The target was a YCII-related domain-containing protein from Solirubrobacterales, possibly one domain of it, and the binder was an antibody Fv.

Target sequence: MPSFLFSFRAPRDYAPTADTRADWNGFFQGLSPHLEDIGNPIFSRQSVGETGGATVLGGYTLINAGSLEEARELAAGCPLVTRGGGVEIGEITPLSEMPGATRAGSQTTTA

Starting design: VH: EVQLVQSGAEVKKPGASVKVSCKASGYNIERQFLYWVRQAPGQGLEWIGEILPQYDMTNFNEKFKSRATLTVDTSTSTAYLELSSLRSEDTAVYYCARGAERTYWGQGTLVTVSS VL: DIQMTQSPSSLSASVGDRVTITCKASQNINFKLAWFQQKPGKAPKGLIYSSSYLYSGVPSRFSGSGSGTDFTLTISSLQPEDFATYYCQQYYGGRSTFGQGTKVEIK

In silico complex, binder last:
Amino acid sequence: MPSFLFSFRAPRDYAPTADTRADWNGFFQGLSPHLEDIGNPIFSRQSVGETGGATVLGGYTLINAGSLEEARELAAGCPLVTRGGGVEIGEITPLSEMPGATRAGSQTTTA
Amino acid sequence: EVQLVQSGAEVKKPGASVKVSCKASGYNIERQFLYWVRQAPGQGLEWIGEILPQYDMTNFNEKFKSRATLTVDTSTSTAYLELSSLRSEDTAVYYCARGAERTYWGQGTLVTVSS
Amino acid sequence: DIQMTQSPSSLSASVGDRVTITCKASQNINFKLAWFQQKPGKAPKGLIYSSSYLYSGVPSRFSGSGSGTDFTLTISSLQPEDFATYYCQQYYGGRSTFGQGTKVEIK
Repeated sequence: MPSFLFSFRAPRDYAPTADTRADWNGFFQGLSPHLEDIGNPIFSRQSVGETGGATVLGGYTLINAGSLEEARELAAGCPLVTRGGGVEIGEITPLSEMPGATRAGSQTTTA
Repeated sequence: EVQLVQSGAEVKKPGASVKVSCKASGYNIERQFLYWVRQAPGQGLEWIGEILPQYDMTNFNEKFKSRATLTVDTSTSTAYLELSSLRSEDTAVYYCARGAERTYWGQGTLVTVSS
Repeated sequence: DIQMTQSPSSLSASVGDRVTITCKASQNINFKLAWFQQKPGKAPKGLIYSSSYLYSGVPSRFSGSGSGTDFTLTISSLQPEDFATYYCQQYYGGRSTFGQGTKVEIK
């Protein structure tokens, strides 16, 4: 099952409240069969190079899903989507599938 | 190789408590949901609740909320269901399951409550 | 709590038949529905998550569909090993419930 990164993009003035915490708990609980790693919130950040935009890095979660479209549908419940932020979704490419990743002796002969 | 291995069968009297264990291997128990289900003899599946050990995030079936406690000992990778004030209706096989992929279930623990 | 109602409670079918099991939620649960298979004396086994996605190792004759309140599990060509009880489960909002089950018997 493919893995996806949810990169949470918060508005620059985002401030957690009791209401937002409840929304986040509901979001993660609704992800339970897909949740590979709940991840972490991110409050301290710096940038090198071009990373600009209206939103900032606010945290991450790893999920399993059957497709990028399913991952997008799962992300739609993220509390940031209605609060001026959102979710940037990436399908994780295993290093074994990268160009030039094949090594001698690592390939299993087919039966 | 995700494995969930549960503690052995228990026989209890009404009013007692039981604590069922579920030892996880092959993944990090702290960062995923683990949930509990029971099945009374000849009956369907009944969801009890779930726990994400990081931040102790839990959800319960309201029927069990006052009597059930879910915990995880991360040092042993072991989840626990404790059910108090047992009644004969609590006689069931109790299962744990990994929340990320529901194909990984424990083998079940029979709890029998009788006078 | 969200009630899940399965239909039928049981059915009999022949090897090779197309079998359809339905599950109705008492409120909108979006896609948050899973299907499980359980054989006598065994732990349940996951078949489908998020309404339509197969778990790894599940045969392609199993399929799921639906969103909102109405969901369907289909077995396109029933095999002898498909004799089991099937359950739907909603996991919307973190408080999960199961349907009452559908027993599939081979004629």

The site comprised a helical stretch from R21 to H34, the following loop from L35 to P41, and nearby residues including Y60, E70 and E73. Target residues are unprefixed, H: and L: mark the binder's heavy and light chains, and numbering is sequential along each chain. All structures and effects on binding were computed, not measured. Each variant was made from the best design so far, called the parent.

After H:Q32H, the predicted interface was plausibly less stable. In this CDR-H1 position, both glutamine and histidine lay against E36 and hydrogen-bonded to its backbone. Elsewhere H:M57 lost Q29, while H:E50 gained it and H:Y55 reached F28. These exchanges did not explain the decline, and the parent was kept.

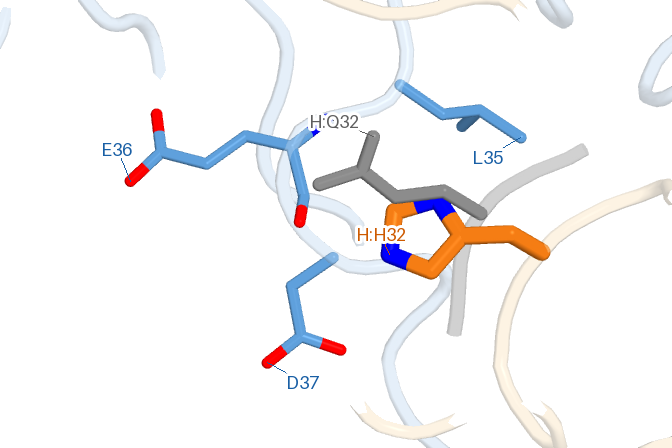
H:Q32H beside L35, E36 and D37, with the old side chain gray, the new one orange and target residues blue. Each close-up shows one of several predicted models, with close polar atoms joined by dashes; the text follows the consensus of the predictions, so the two can differ.

Applied to the parent, H:L52R with H:A100R was predicted to disfavor binding. In CDR-H2, arginine kept leucine's contact with I38 and added a hydrogen bond to the G39 backbone. In CDR-H3, alanine had grazed S32, P33 and L35, whereas arginine found no lasting partner. The binder also changed its pose, suggesting that the long, charged side chains were hard to accommodate. Neither was retained.

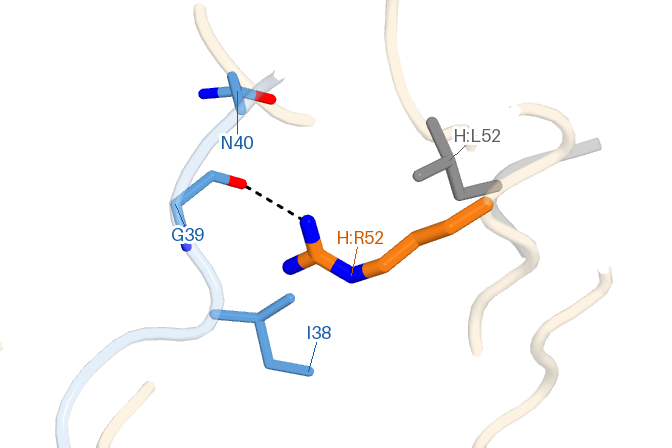
H:L52R near I38, G39 and N40, with the parent laid onto the new pose.

The variant carrying H:R102Q and L:G93I was modelled as a weaker binder than the parent. In CDR-H3, arginine had rested on P33, a contact the shorter glutamine lost. In CDR-L3, neither glycine nor isoleucine engaged the target consistently. Losing P33 may have mattered, as may stiffening a glycine position, and both mutations were dropped.

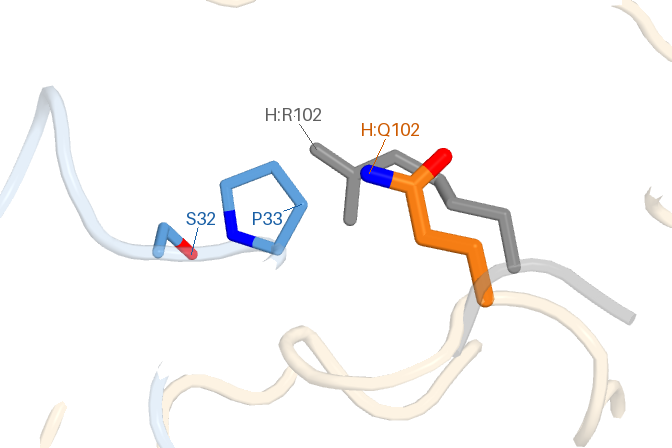
H:R102Q near S32 and P33.

The model suggested that H:L52V with H:A100S left affinity higher than before. Valine still rested on I38, and serine, like alanine, only skimmed the target. Nearby, H:Q54 gained a hydrogen bond to the G39 backbone, and H:Y55 met F28 and bonded through its backbone to R21, although H:M57 lost Q29. The shorter valine may have let CDR-H2 settle closer, but neither mutation was tested alone. This variant became the parent.

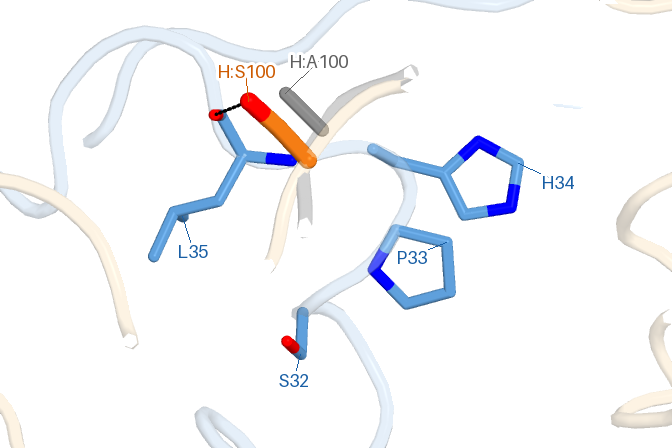
H:A100S near S32, P33, H34 and L35.

Incorporating H:Q32H into this new parent was expected to reduce affinity. Histidine kept the hydrogen bond to the E36 backbone and added packing there, but H:Y35 lost its hold on S32. Having fared worse in two backgrounds, the rigid ring seemed less suited to this loop than flexible glutamine, which stayed.

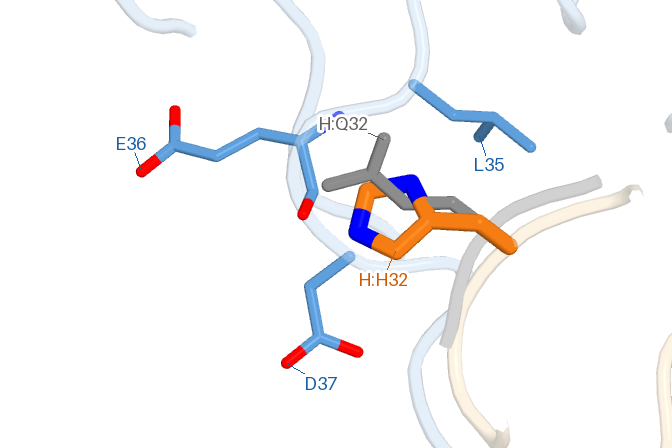
H:Q32H in the new parent, beside L35, E36 and D37.

In terms of predicted binding, H:F33W with L:Y53S made the binder superior to the parent. In CDR-H1, tryptophan kept phenylalanine's contacts with F28, Q29 and S32, gave up L35, and donated a hydrogen bond to the F28 backbone, which phenylalanine's ring cannot do. Its neighbor H:Q32 gained a bond to the L35 backbone. In CDR-L2, tyrosine had lain against G66 and E70, whereas serine only brushed E70. The indole's hydrogen bond was a plausible contributor, though the two effects were not separated. Both mutations were carried forward.

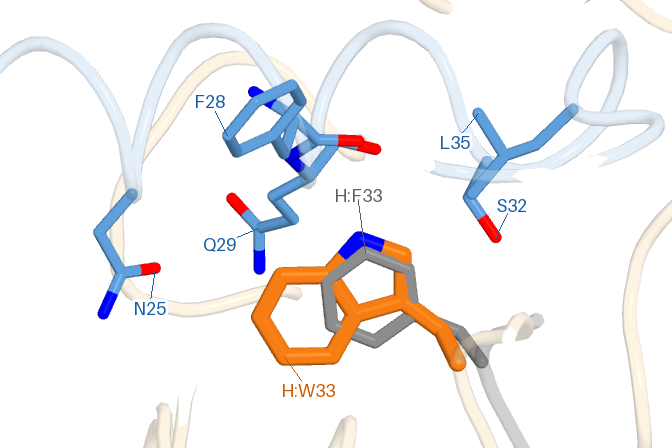
H:F33W among N25, F28, Q29, S32 and L35.

After H:E50P and H:T58S, the modelled interface was plausibly far less stable. In the parent's CDR-H2, H:E50 had hydrogen-bonded to Q29, and the H:T58 backbone to N25. The variant could not be placed reliably, so its contacts were unknown. Proline removes the carboxylate and constrains the backbone, making it the likelier culprit. The parent was kept.

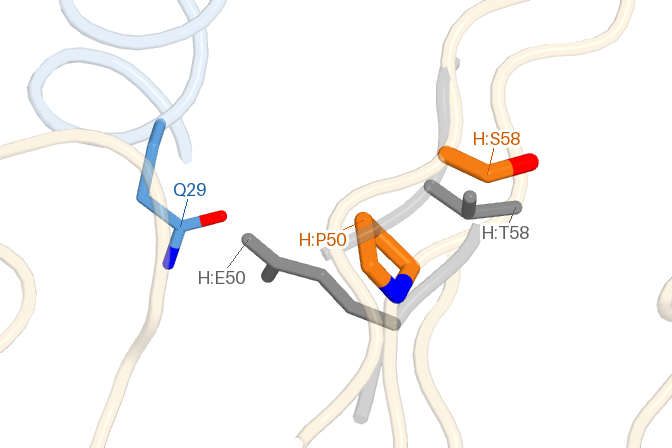
H:E50P and H:T58S, shown with Q29.

Applied to the parent, H:M57L with L:G93K was computed to disfavor binding. Methionine had stretched along the helix across R21, W24, N25 and F28, but branched leucine reached only R21 and N25. Lysine in CDR-L3 lost the backbone hydrogen bond that glycine had made to Q29. Either loss could have loosened the grip on the helix, and neither mutation was kept.

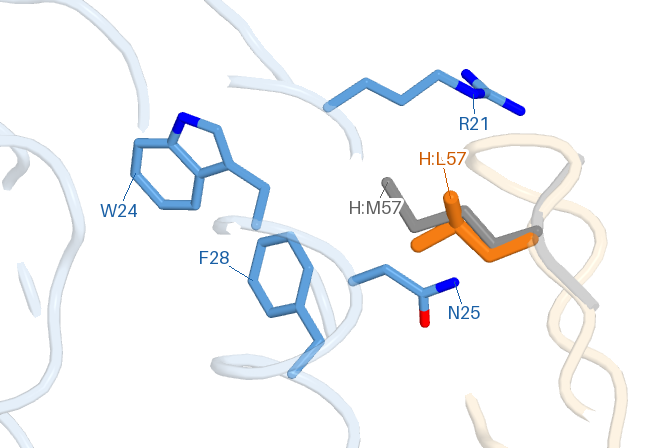
H:M57L beside R21, W24, N25 and F28.

The variant with H:Y55N and L:G94D was predicted to be a far weaker binder than the parent. The CDR-H2 tyrosine had covered F28, I38 and P41, whereas small, polar asparagine merely grazed I38 and G39, and H:Q54 lost its bond to G39. In CDR-L3, aspartate traded glycine's backbone bond to Q29 for contact with N25. Uncovering the hydrophobic patch probably contributed, and the pair was discarded.

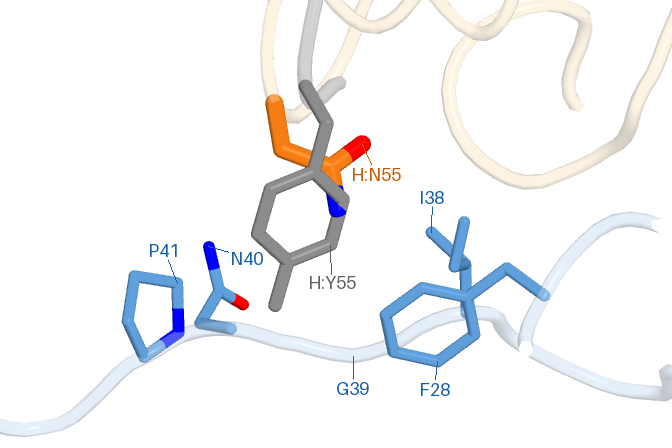
H:Y55N near F28, I38, G39, N40 and P41.

The model suggested that H:G99T with H:E101K left affinity about where it was. In CDR-H3, threonine rested on P33, which glycine had only skimmed. Lysine reached N64 but lost glutamate's backbone-to-backbone hydrogen bond with P33. The gains and the loss may have cancelled, and the parent remained.

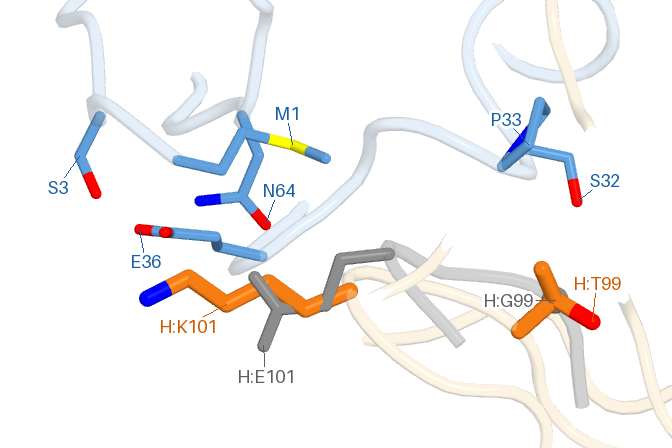
H:E101K and H:G99T near M1, S3, S32, P33, E36 and N64.

Incorporating L:R95T was predicted to boost affinity. This CDR-L3 arginine had made little contact with Q29, whereas threonine bonded to it through its backbone. L:Y91 also met Q29, and L:K32 gained a hydrogen bond to the G30 backbone. Removing a long, charged side chain apparently let the light chain sit closer to the helix. This variant became the parent.

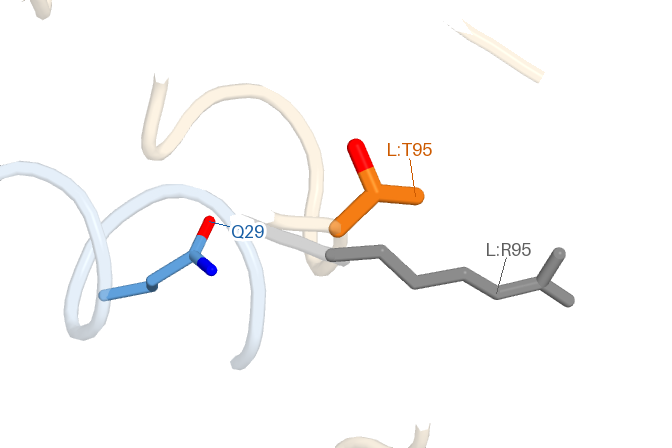
L:R95T beside Q29.

In terms of computed binding, H:E30P with L:Y92V made the binder far inferior to the parent. In CDR-H1, proline lost glutamate's marginal contact with I38, and in CDR-L3 valine, like tyrosine, only brushed Q29. However, L:K32 lost G30 and L:Y91 lost Q29. The direct contacts hardly explained so large a decline, which may have reflected altered loop shapes. Both mutations were dropped.

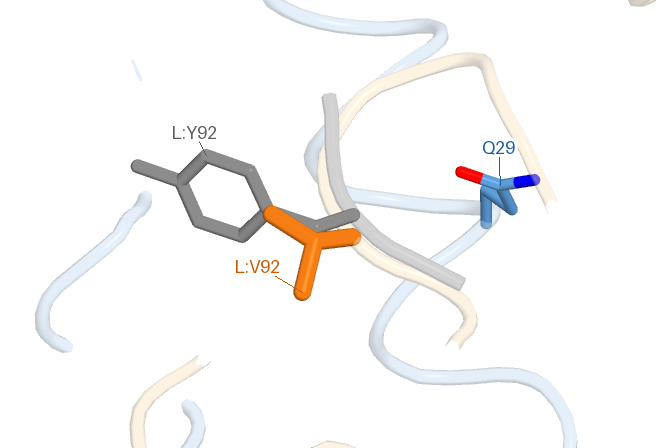
L:Y92V near Q29.

After H:W33Y and H:M57F, the predicted interface was plausibly less stable. Tyrosine kept the packing against the helix, added L35 and formed hydrogen bonds with N25 and Q29, but lost tryptophan's bond to the F28 backbone. Phenylalanine touched the same residues as methionine. The contacts gave no clear explanation, though the fit of the rings may have mattered more than the added bonds. The parent was kept.

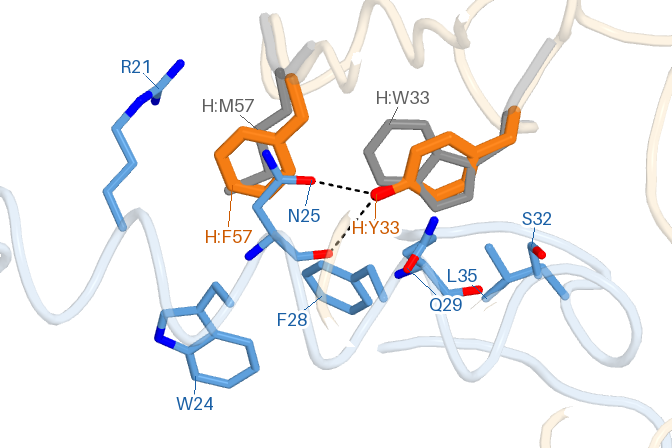
H:W33Y and H:M57F along R21, W24, N25, F28, Q29, S32 and L35.

Applied to the parent, H:R31Y with L:Y49R was modelled as roughly binding-neutral. In CDR-H1, tyrosine gave up arginine's salt bridge with D37 and hydrogen bond to N40, but lay against D37 and I38 and kept the backbone bond to I38. In the light-chain framework, arginine preserved tyrosine's packing against P33 and H34 and added hydrogen bonds to N64 and the P33 backbone. One change may have offset the other, and neither was adopted.

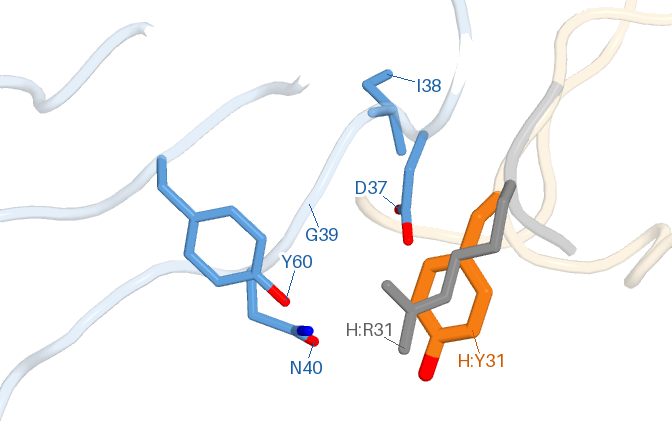
H:R31Y beside D37, I38, G39, N40 and Y60.

The variant with H:N59R and L:Y92F was predicted to be a far weaker binder than the parent. The CDR-H2 asparagine had hydrogen-bonded to N25, while L:Y92 had only grazed Q29. No dependable arrangement of the new complex emerged. Arginine may have crowded the helix, but both variants that replaced L:Y92 fared much worse, so that tyrosine could also have mattered. The pair was discarded.

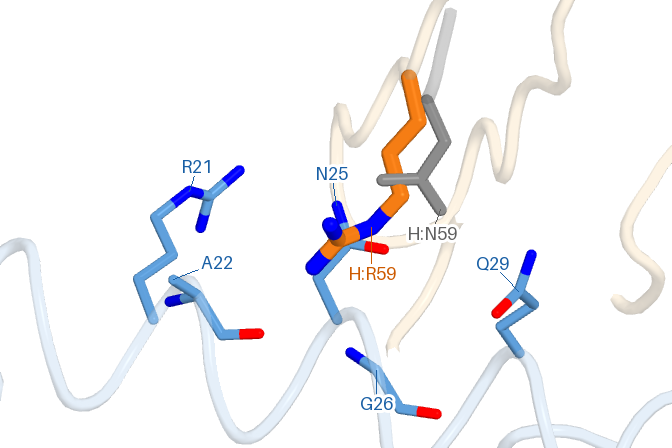
H:N59R near R21, A22, N25, G26 and Q29, with the variant laid onto the parent's pose.

The best design therefore carried H:F33W, H:L52V, H:A100S, L:Y53S and L:R95T. Its interface was modelled with confidence, and it was predicted to bind far better than the starting design.

Final design: VH: EVQLVQSGAEVKKPGASVKVSCKASGYNIERQWLYWVRQAPGQGLEWIGEIVPQYDMTNFNEKFKSRATLTVDTSTSTAYLELSSLRSEDTAVYYCARGSERTYWGQGTLVTVSS VL: DIQMTQSPSSLSASVGDRVTITCKASQNINFKLAWFQQKPGKAPKGLIYSSSSLYSGVPSRFSGSGSGTDFTLTISSLQPEDFATYYCQQYYGGTSTFGQGTKVEIK

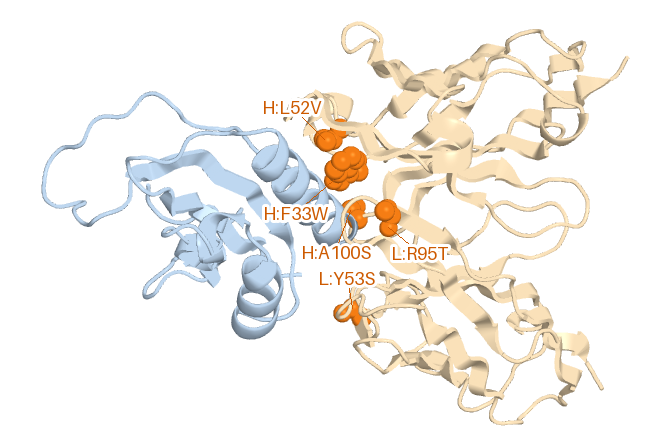
The final complex, with the target pale blue, the binder pale orange and the side chains that differ from the start as orange spheres.

The predictions favored a binder that covered the hydrophobic surface around F28 and I38, with tryptophan at H:33, compact valine at H:52, aromatic tyrosine at H:55 and flexible methionine at H:57. Polar contacts surrounded this core: H:R31, H:Q32 and H:Q54 held the target's loop, while H:E50 and H:N59 bonded to Q29 and N25. In CDR-L3, glycines at L:93 and L:94 and threonine at L:95 appeared to let the backbone approach Q29.

The predictions argued against histidine at H:32 and arginine at L:95, the only positions tested alone. Less certainly, because the mutations came in pairs, they also disfavored arginine at H:52, H:59 or H:100, proline at H:30 or H:50, and replacing the tyrosine at H:55 or L:92.